The target is the YaeQ protein from Spongiibacter.

Target sequence: MALTATVFKASLDISDLRRHHYQHYAFTIARHPSETDERMMLRLLAFALFAHQDLEFTRGISDTDEPDLWLKAPSGEIELWVELGNPSSKRLRRARSLASKIMVVSYGGRTAEQWWLENERELRGFKSLSLIEIAQTESQALAEMAQRNMRLQFTLDEDSIWVSDQNTSLEIQAQLRLGDWAI

Starting minibinder sequence: DDDDDDDDDLSPESLRIKYRSLFRALENILELAEKMSKKRFRRLVRKVRRVGGDNPEVKDFADELLRRVR

Backbone model:
Amino acid sequence: MALTATVFKASLDISDLRRHHYQHYAFTIARHPSETDERMMLRLLAFALFAHQDLEFTRGISDTDEPDLWLKAPSGEIELWVELGNPSSKRLRRARSLASKIMVVSYGGRTAEQWWLENERELRGFKSLSLIEIAQTESQALAEMAQRNMRLQFTLDEDSIWVSDQNTSLEIQAQLRLGDWAI
Amino acid sequence: DDDDDDDDDLSPESLRIKYRSLFRALENILELAEKMSKKRFRRLVRKVRRVGGDNPEVKDFADELLRRVR
Repeated sequence: MALTATVFKASLDISDLRRHHYQHYAFTIARHPSETDERMMLRLLAFALFAHQDLEFTRGISDTDEPDLWLKAPSGEIELWVELGNPSSKRLRRARSLASKIMVVSYGGRTAEQWWLENERELRGFKSLSLIEIAQTESQALAEMAQRNMRLQFTLDEDSIWVSDQNTSLEIQAQLRLGDWAI
Repeated sequence: DDDDDDDDDLSPESLRIKYRSLFRALENILELAEKMSKKRFRRLVRKVRRVGGDNPEVKDFADELLRRVR
């Protein structure tokens, strides 16, 4: 009750040359009191990667039963379940029972590497899971682009994710550890 | 799949939005020109040009960008 979410405005201009998705999205995004700018900005990156008119930010960090983003079919079925960070294998097994596809966007440097080493064997057994890792220097640089009113351009190709605003252009070369980018 | 994306279903307004978005994509690629190789720059411009088909604004802008970089 003493702390409330901070509301940011985001305008995303997305040029996704991998799947030929060219679209503008404008919305607000709440940074929760326990959420870092890094995590919030990775939620925006994940949105850009899988951008769709029905892709939604959930209650995320404030609700342990929800992913960070999801895409639901008109029937209500969860087609895509997006997790940020290094979720437990128990959490991912639950997501597998609820969603057709899972995407994990892992970050945190050594913590992410340790998490991967500890979970790799089990996660390779998931048929519906894809996993990318964002290098710590890249996620930290992305965090520094957080502003109250963000106008961001995402340009995506097979090699890189470019994120730009009026002052900065950042290249992110995500490491694909499992699955593929095709959803 | 390209046949599925070459649809007659697009309204005039949807086509206008599509071409505006493609033109913006070229502007974004241009802003990144100094941060990538000439080969990669040309590849990205050609990708957008292909999707734009015969739209003259997208085609002319893409062709100008390709001329500048060779």

Every structure and outcome here is a computational prediction, not a measurement.

## Round 1: L32Q and V48T

Do L32Q and V48T sacrifice binding strength? Yes, predicted strength falls. The binder's Leu32 rests against the target's Thr155 and Trp162, while its Val48 only grazes target Leu17 and Tyr22. With both made polar, the binder finds no reliable placement. Lost hydrophobic packing is a plausible cause, but neither substitution can be blamed alone.

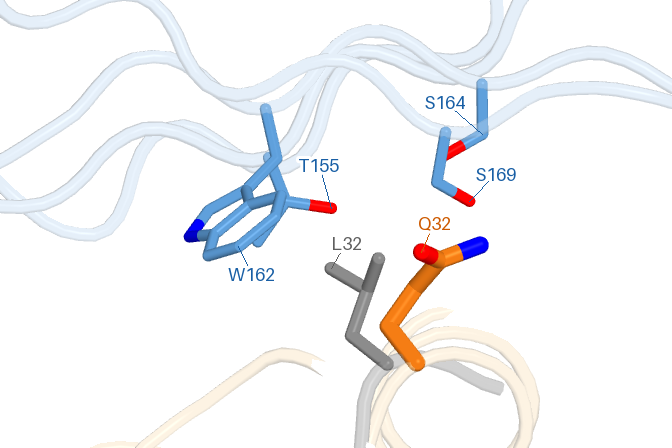
L32Q on the earlier pose near target Thr155 and Trp162, with the old side chain gray, the new one orange and target residues blue. These views use one predicted model apiece and draw its polar contacts as dashes; the discussion ignores those that don't recur across predictions.

## Round 2: R43K

Say we put R43K into the binder: gain, loss, or no real change? A predicted loss. Arg43 forms salt bridges with target Asp157 and Asp159, and lysine keeps only the latter. Arginine's broad charged tip probably spans these carboxylates better. Elsewhere, binder Arg24 loses its hold on target Asp13.

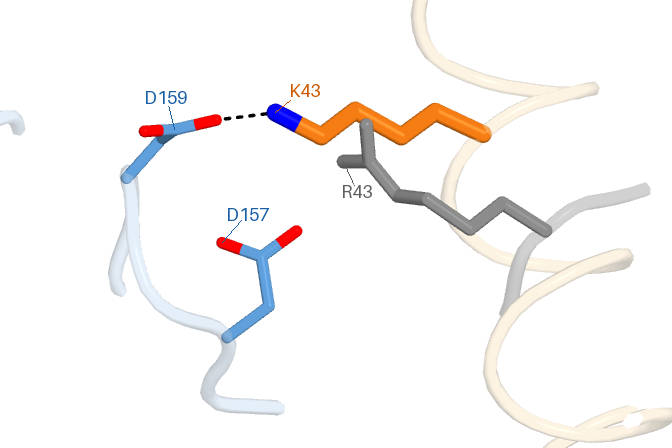
R43K beside target Asp157 and Asp159.

## Round 3: L22I and L32W

Is pairing L22I with L32W beneficial, detrimental, or neutral? Detrimental, the prediction says. Binder Leu22 sits against target Tyr22, which isoleucine hardly reaches. The bulky Trp32 keeps target Trp162 but trades Thr155 for Ser169 and Leu170. Both substitutions remain hydrophobic, so the trouble may be shape.

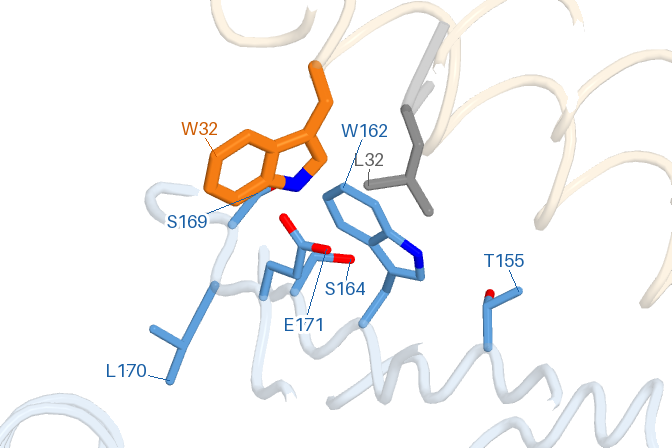
L32W among target Thr155, Trp162, Ser169 and Leu170.

## Round 4: R40Y and K47M

Do R40Y and K47M damage binding? They do; predicted binding suffers badly. Binder Arg40 forms salt bridges with target Asp157 and Glu171, and binder Lys47 with target Glu158. The variant has no dependable bound position, plausibly because both positive charges vanish opposite an acidic patch.

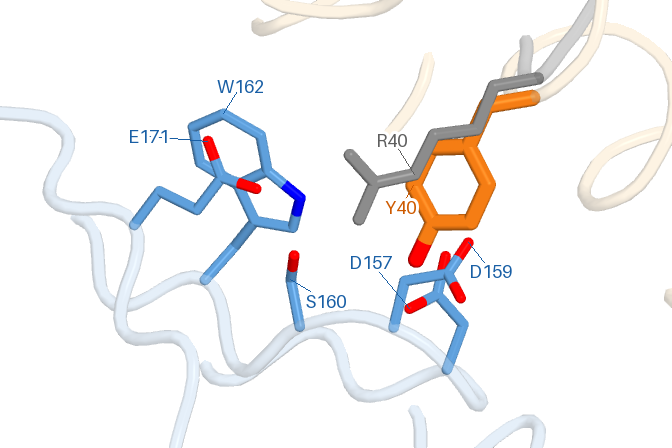
R40Y laid onto the earlier pose, near target Asp157, Trp162 and Glu171.

## Round 5: V48S

Does V48S enhance affinity, reduce it, or leave it alone? It sharply reduces predicted affinity. Binder Val48 merely brushes target Leu17 and Tyr22, yet serine leaves no convincing complex. Those faint contacts don't explain the drop; valine may instead support the binder's own hydrophobic core.

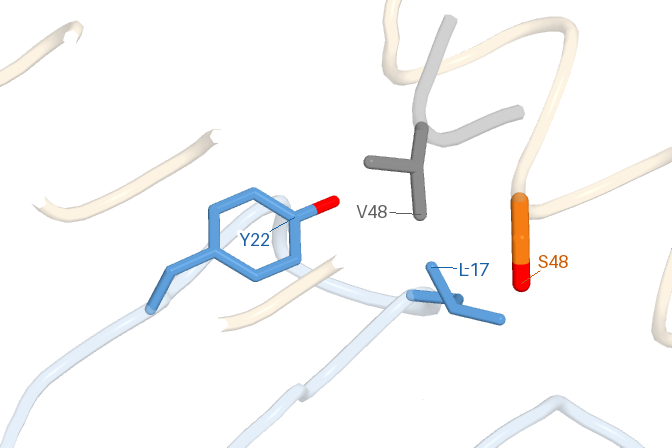
V48S near target Leu17 and Tyr22.

## Round 6: A25D

How does A25D alter recognition of the target? Modelled recognition becomes far worse. Ala25, on the binder's second helix, lies against target Tyr22. With aspartate, the docking becomes uncertain, probably because a larger, charged group is costly to bury there. The starting sequence remains the best design so far.

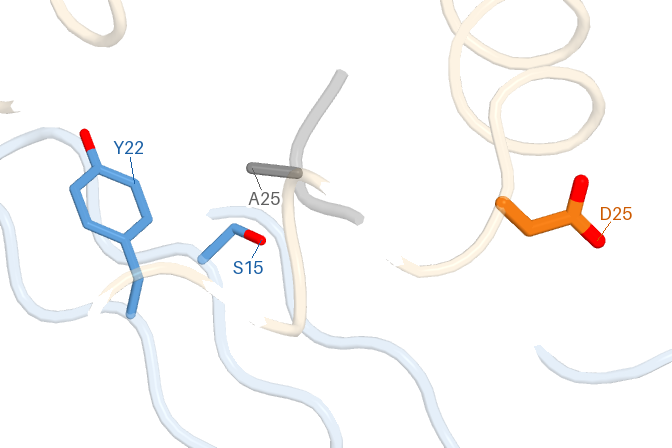
A25D laid onto the earlier pose, beside target Ser15 and Tyr22.

## Round 7: N28Q and R40K

Do N28Q and R40K sacrifice binding strength? No, predicted strength improves, making this the best design so far. Binder Asn28 hydrogen-bonds to target Asp13 and touches Gln153. The longer Gln28 lies across the target's strands, bonding to the backbone of Gln153 and Trp162 and to Thr155 and Ser164. Binder Lys40 keeps arginine's contacts with target Ser160, Trp162 and Glu171, but drops Asp157.

The whole binder shifts, bringing its Lys18 onto target Tyr22 and taking its Ala25 off that ring. Glutamine's network is a tempting explanation, though the two substitutions arrive together.

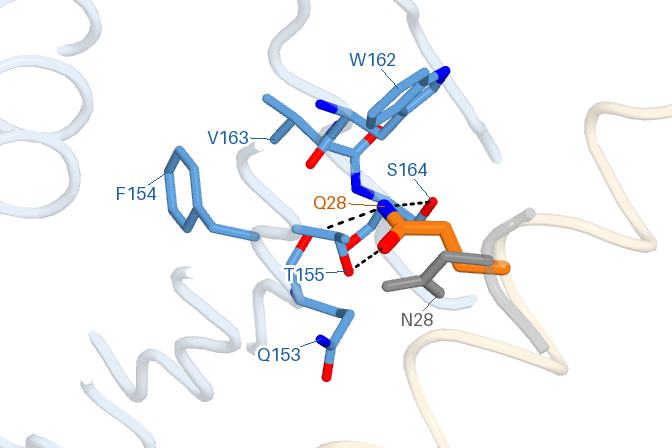
N28Q with the old binder laid onto the new pose, near target Gln153, Thr155, Trp162 and Ser164.

## Round 8: Q28M

Suppose we introduce Q28M: gain, loss, or no real change? A loss in computed binding. Methionine preserves glutamine's packing against target Gln153, Trp162 and Ser164 but makes none of its hydrogen bonds. This suggests that the amide matters beyond the space it fills, and Gln28 stays.

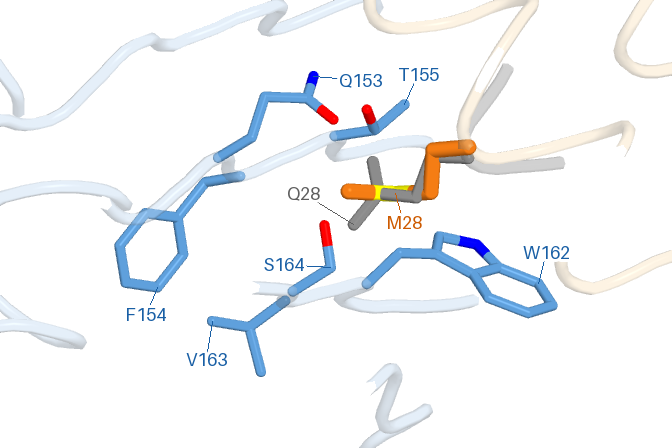
Q28M against target Gln153, Thr155, Trp162 and Ser164.

## Round 9: R20Y and L22V

Which word fits R20Y with L22V: beneficial, detrimental, or neutral? Strongly detrimental to predicted binding. Binder Arg20 has a salt bridge to target Asp13, which tyrosine only skims. Shortening binder Leu22 to valine also ends steady contact with target Tyr22. Either loss, or both, could be responsible.

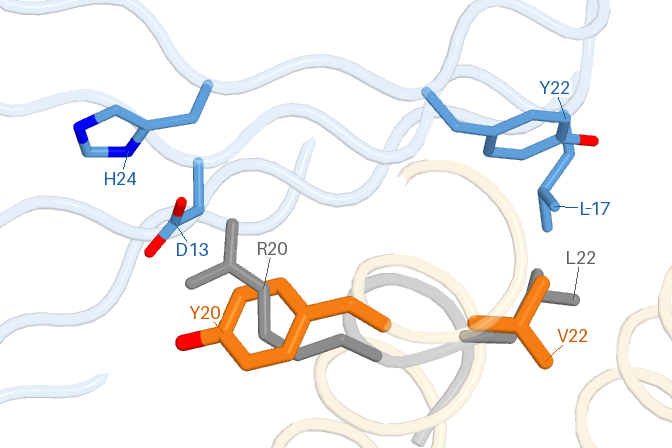
L22V and R20Y near target Asp13 and Tyr22.

## Round 10: R24M

Does R24M damage binding? It doesn't; predicted binding improves, and Met24 joins the best design so far. Arginine's salt bridge with target Asp13 gives way to packing against both Asp13 and Gln153. That bridge may be dispensable because binder Arg20 already pairs with the same aspartate, leaving a flexible, nonpolar side chain more useful here.

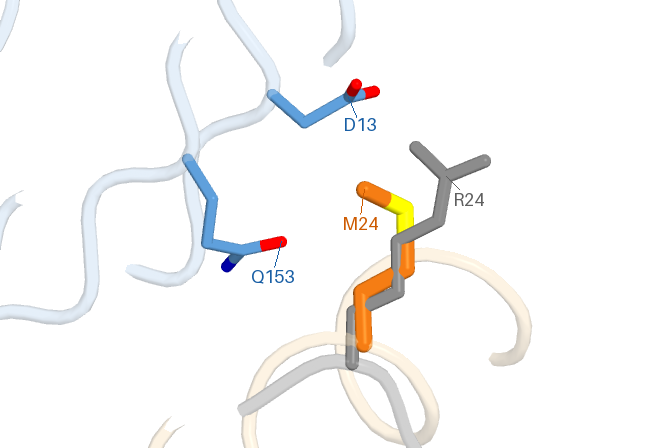
R24M beside target Asp13 and Gln153.

## Round 11: L44R

Is L44R affinity-enhancing, affinity-reducing, or neutral? Affinity-reducing, by prediction. Leu44, on the binder's third helix, nestles against target Asp157 and Trp162. Arginine adds salt bridges to target Asp157 and Glu171 and a hydrogen bond to Ser160, but binder Lys40 loses its contacts with target Ser160, Trp162 and Glu171. The two positive side chains seem to compete for one site.

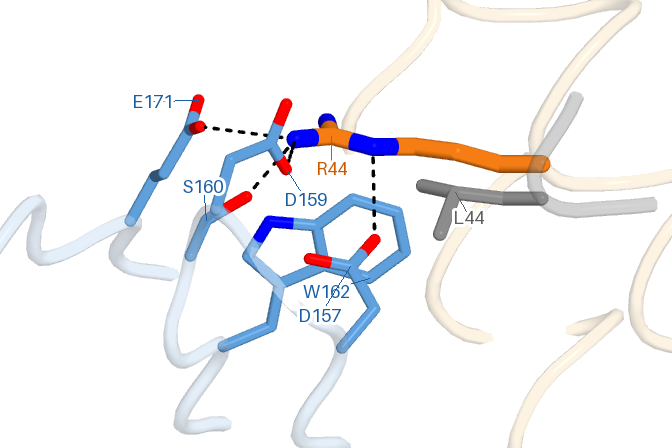
L44R among target Asp157, Ser160, Trp162 and Glu171.

## Round 12: A25P and K47L

What do A25P and K47L do to target recognition? Predicted recognition worsens greatly. Binder Ala25 now rests on target Thr155, while binder Lys47 touches target Leu17 and pairs with Glu158. The variant cannot be placed with confidence. Proline may distort the second helix, and leucine cannot form a salt bridge, but their effects aren't separated.

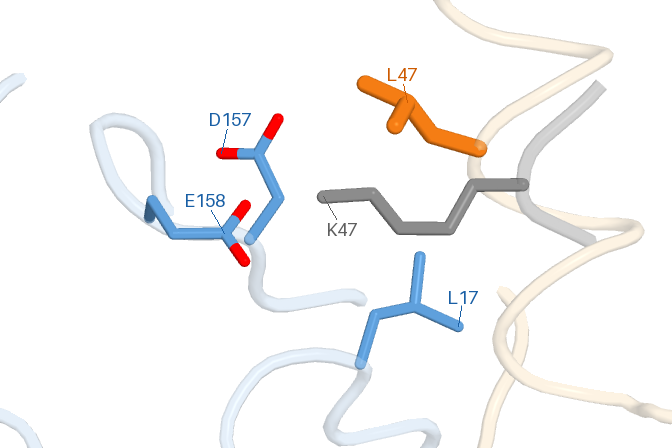
K47L laid onto the earlier pose, near target Leu17, Asp157 and Glu158.

## Round 13: M36P and V51E

Do M36P and V51E cost binding strength? Yes, predicted strength drops steeply. In a binder loop, Pro36 still touches target Trp162, as methionine does. Binder Val51 leans on target Tyr22, whereas glutamate makes only glancing contact. The binder shifts, and its Leu22 also leaves that ring. The new charge, a stiffer loop, or both may be at fault.

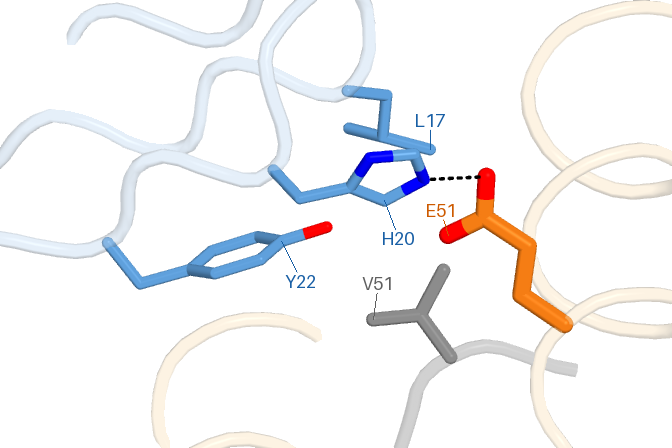
V51E near target Leu17, His20 and Tyr22.

## Round 14: S21H and D63R

Say we build in S21H and D63R: gain, loss, or no real change? A predicted gain, and both enter the best design so far. Binder Ser21 offers a backbone hydrogen bond to target Ser15. Histidine keeps it, adds bonds to target Asp13 and the backbone of Gln23, and fits against Asp13, Ile14, Tyr22 and Gln23.

Position 63, on the binder's fourth helix, has no lasting target contact before or after. Histidine's polar ring is therefore the likelier contributor, although it isn't tested alone.

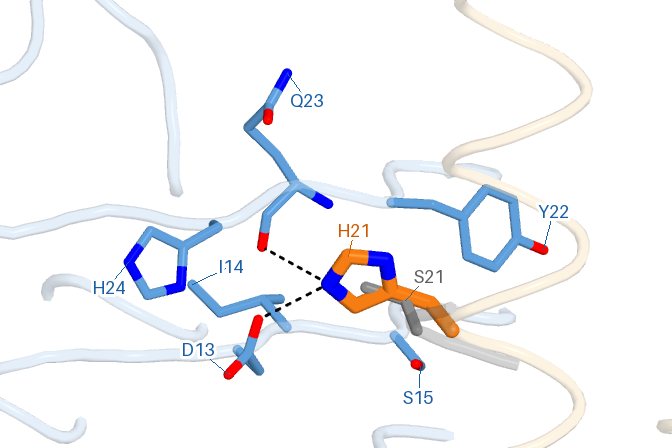
S21H among target Asp13, Ile14, Ser15, Tyr22 and Gln23.

## Round 15: L22I and L44V

Are L22I and L44V together beneficial, detrimental, or neutral? Detrimental to modelled binding. Isoleucine again gives up most of leucine's contact with target Tyr22. Binder Val44 retains target Trp162 but loses Asp157, and binder Lys40 slips off the tryptophan. Both replacements branch close to the backbone, which may suit these helical sites less well.

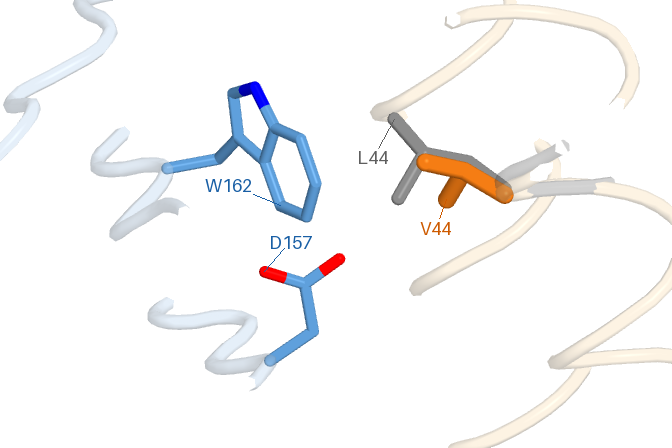
L44V beside target Asp157 and Trp162.

## Round 16: L44F

Does L44F harm binding? It does; predicted binding suffers severely. Leucine fits against target Asp157 and Trp162, whereas phenylalanine yields no trustworthy arrangement. Its rigid ring may be too bulky. Taken with the arginine and valine variants, this suggests a site suited to leucine's size and shape.

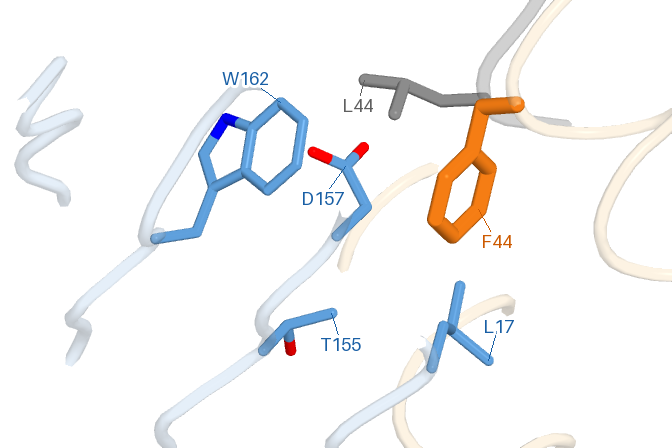
L44F near target Leu17, Thr155, Asp157 and Trp162.

## What the target wants

The best design overall comes from round 14. It carries S21H, R24M, N28Q, R40K and D63R, and is predicted to bind far better than the start, with a confidently modelled interface.

Final sequence: DDDDDDDDDLSPESLRIKYRHLFMALEQILELAEKMSKKKFRRLVRKVRRVGGDNPEVKDFARELLRRVR

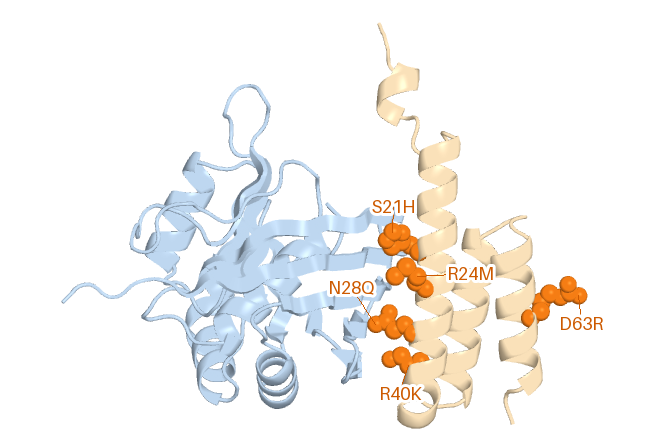
The final complex, with the target pale blue, the binder pale orange and side chains that differ from the start as orange spheres.

On the binder's second helix, the predictions favor side chains that both pack and hydrogen-bond along the target's strands: histidine at 21 and glutamine at 28. Around them they favor nonpolar contacts, with Leu22 on target Tyr22, Met24 by target Asp13 and Gln153, a small Ala25 at target Thr155, and Leu32 on target Trp162.

On the third helix, they favor positive charge facing the target's acidic patch, with Lys40 at target Glu171 and Arg43 at target Asp157. Leucine suits position 44, while binder Lys47 and Val48 cover target Leu17.

The predictions argue against aspartate at binder position 25, serine at 48, losing the amide at 28, and arginine or phenylalanine at 44. Less directly, the paired substitutions discourage isoleucine or valine at 22, proline at 25 or 36, glutamate at 51, and removing the positive charges at 40 and 47.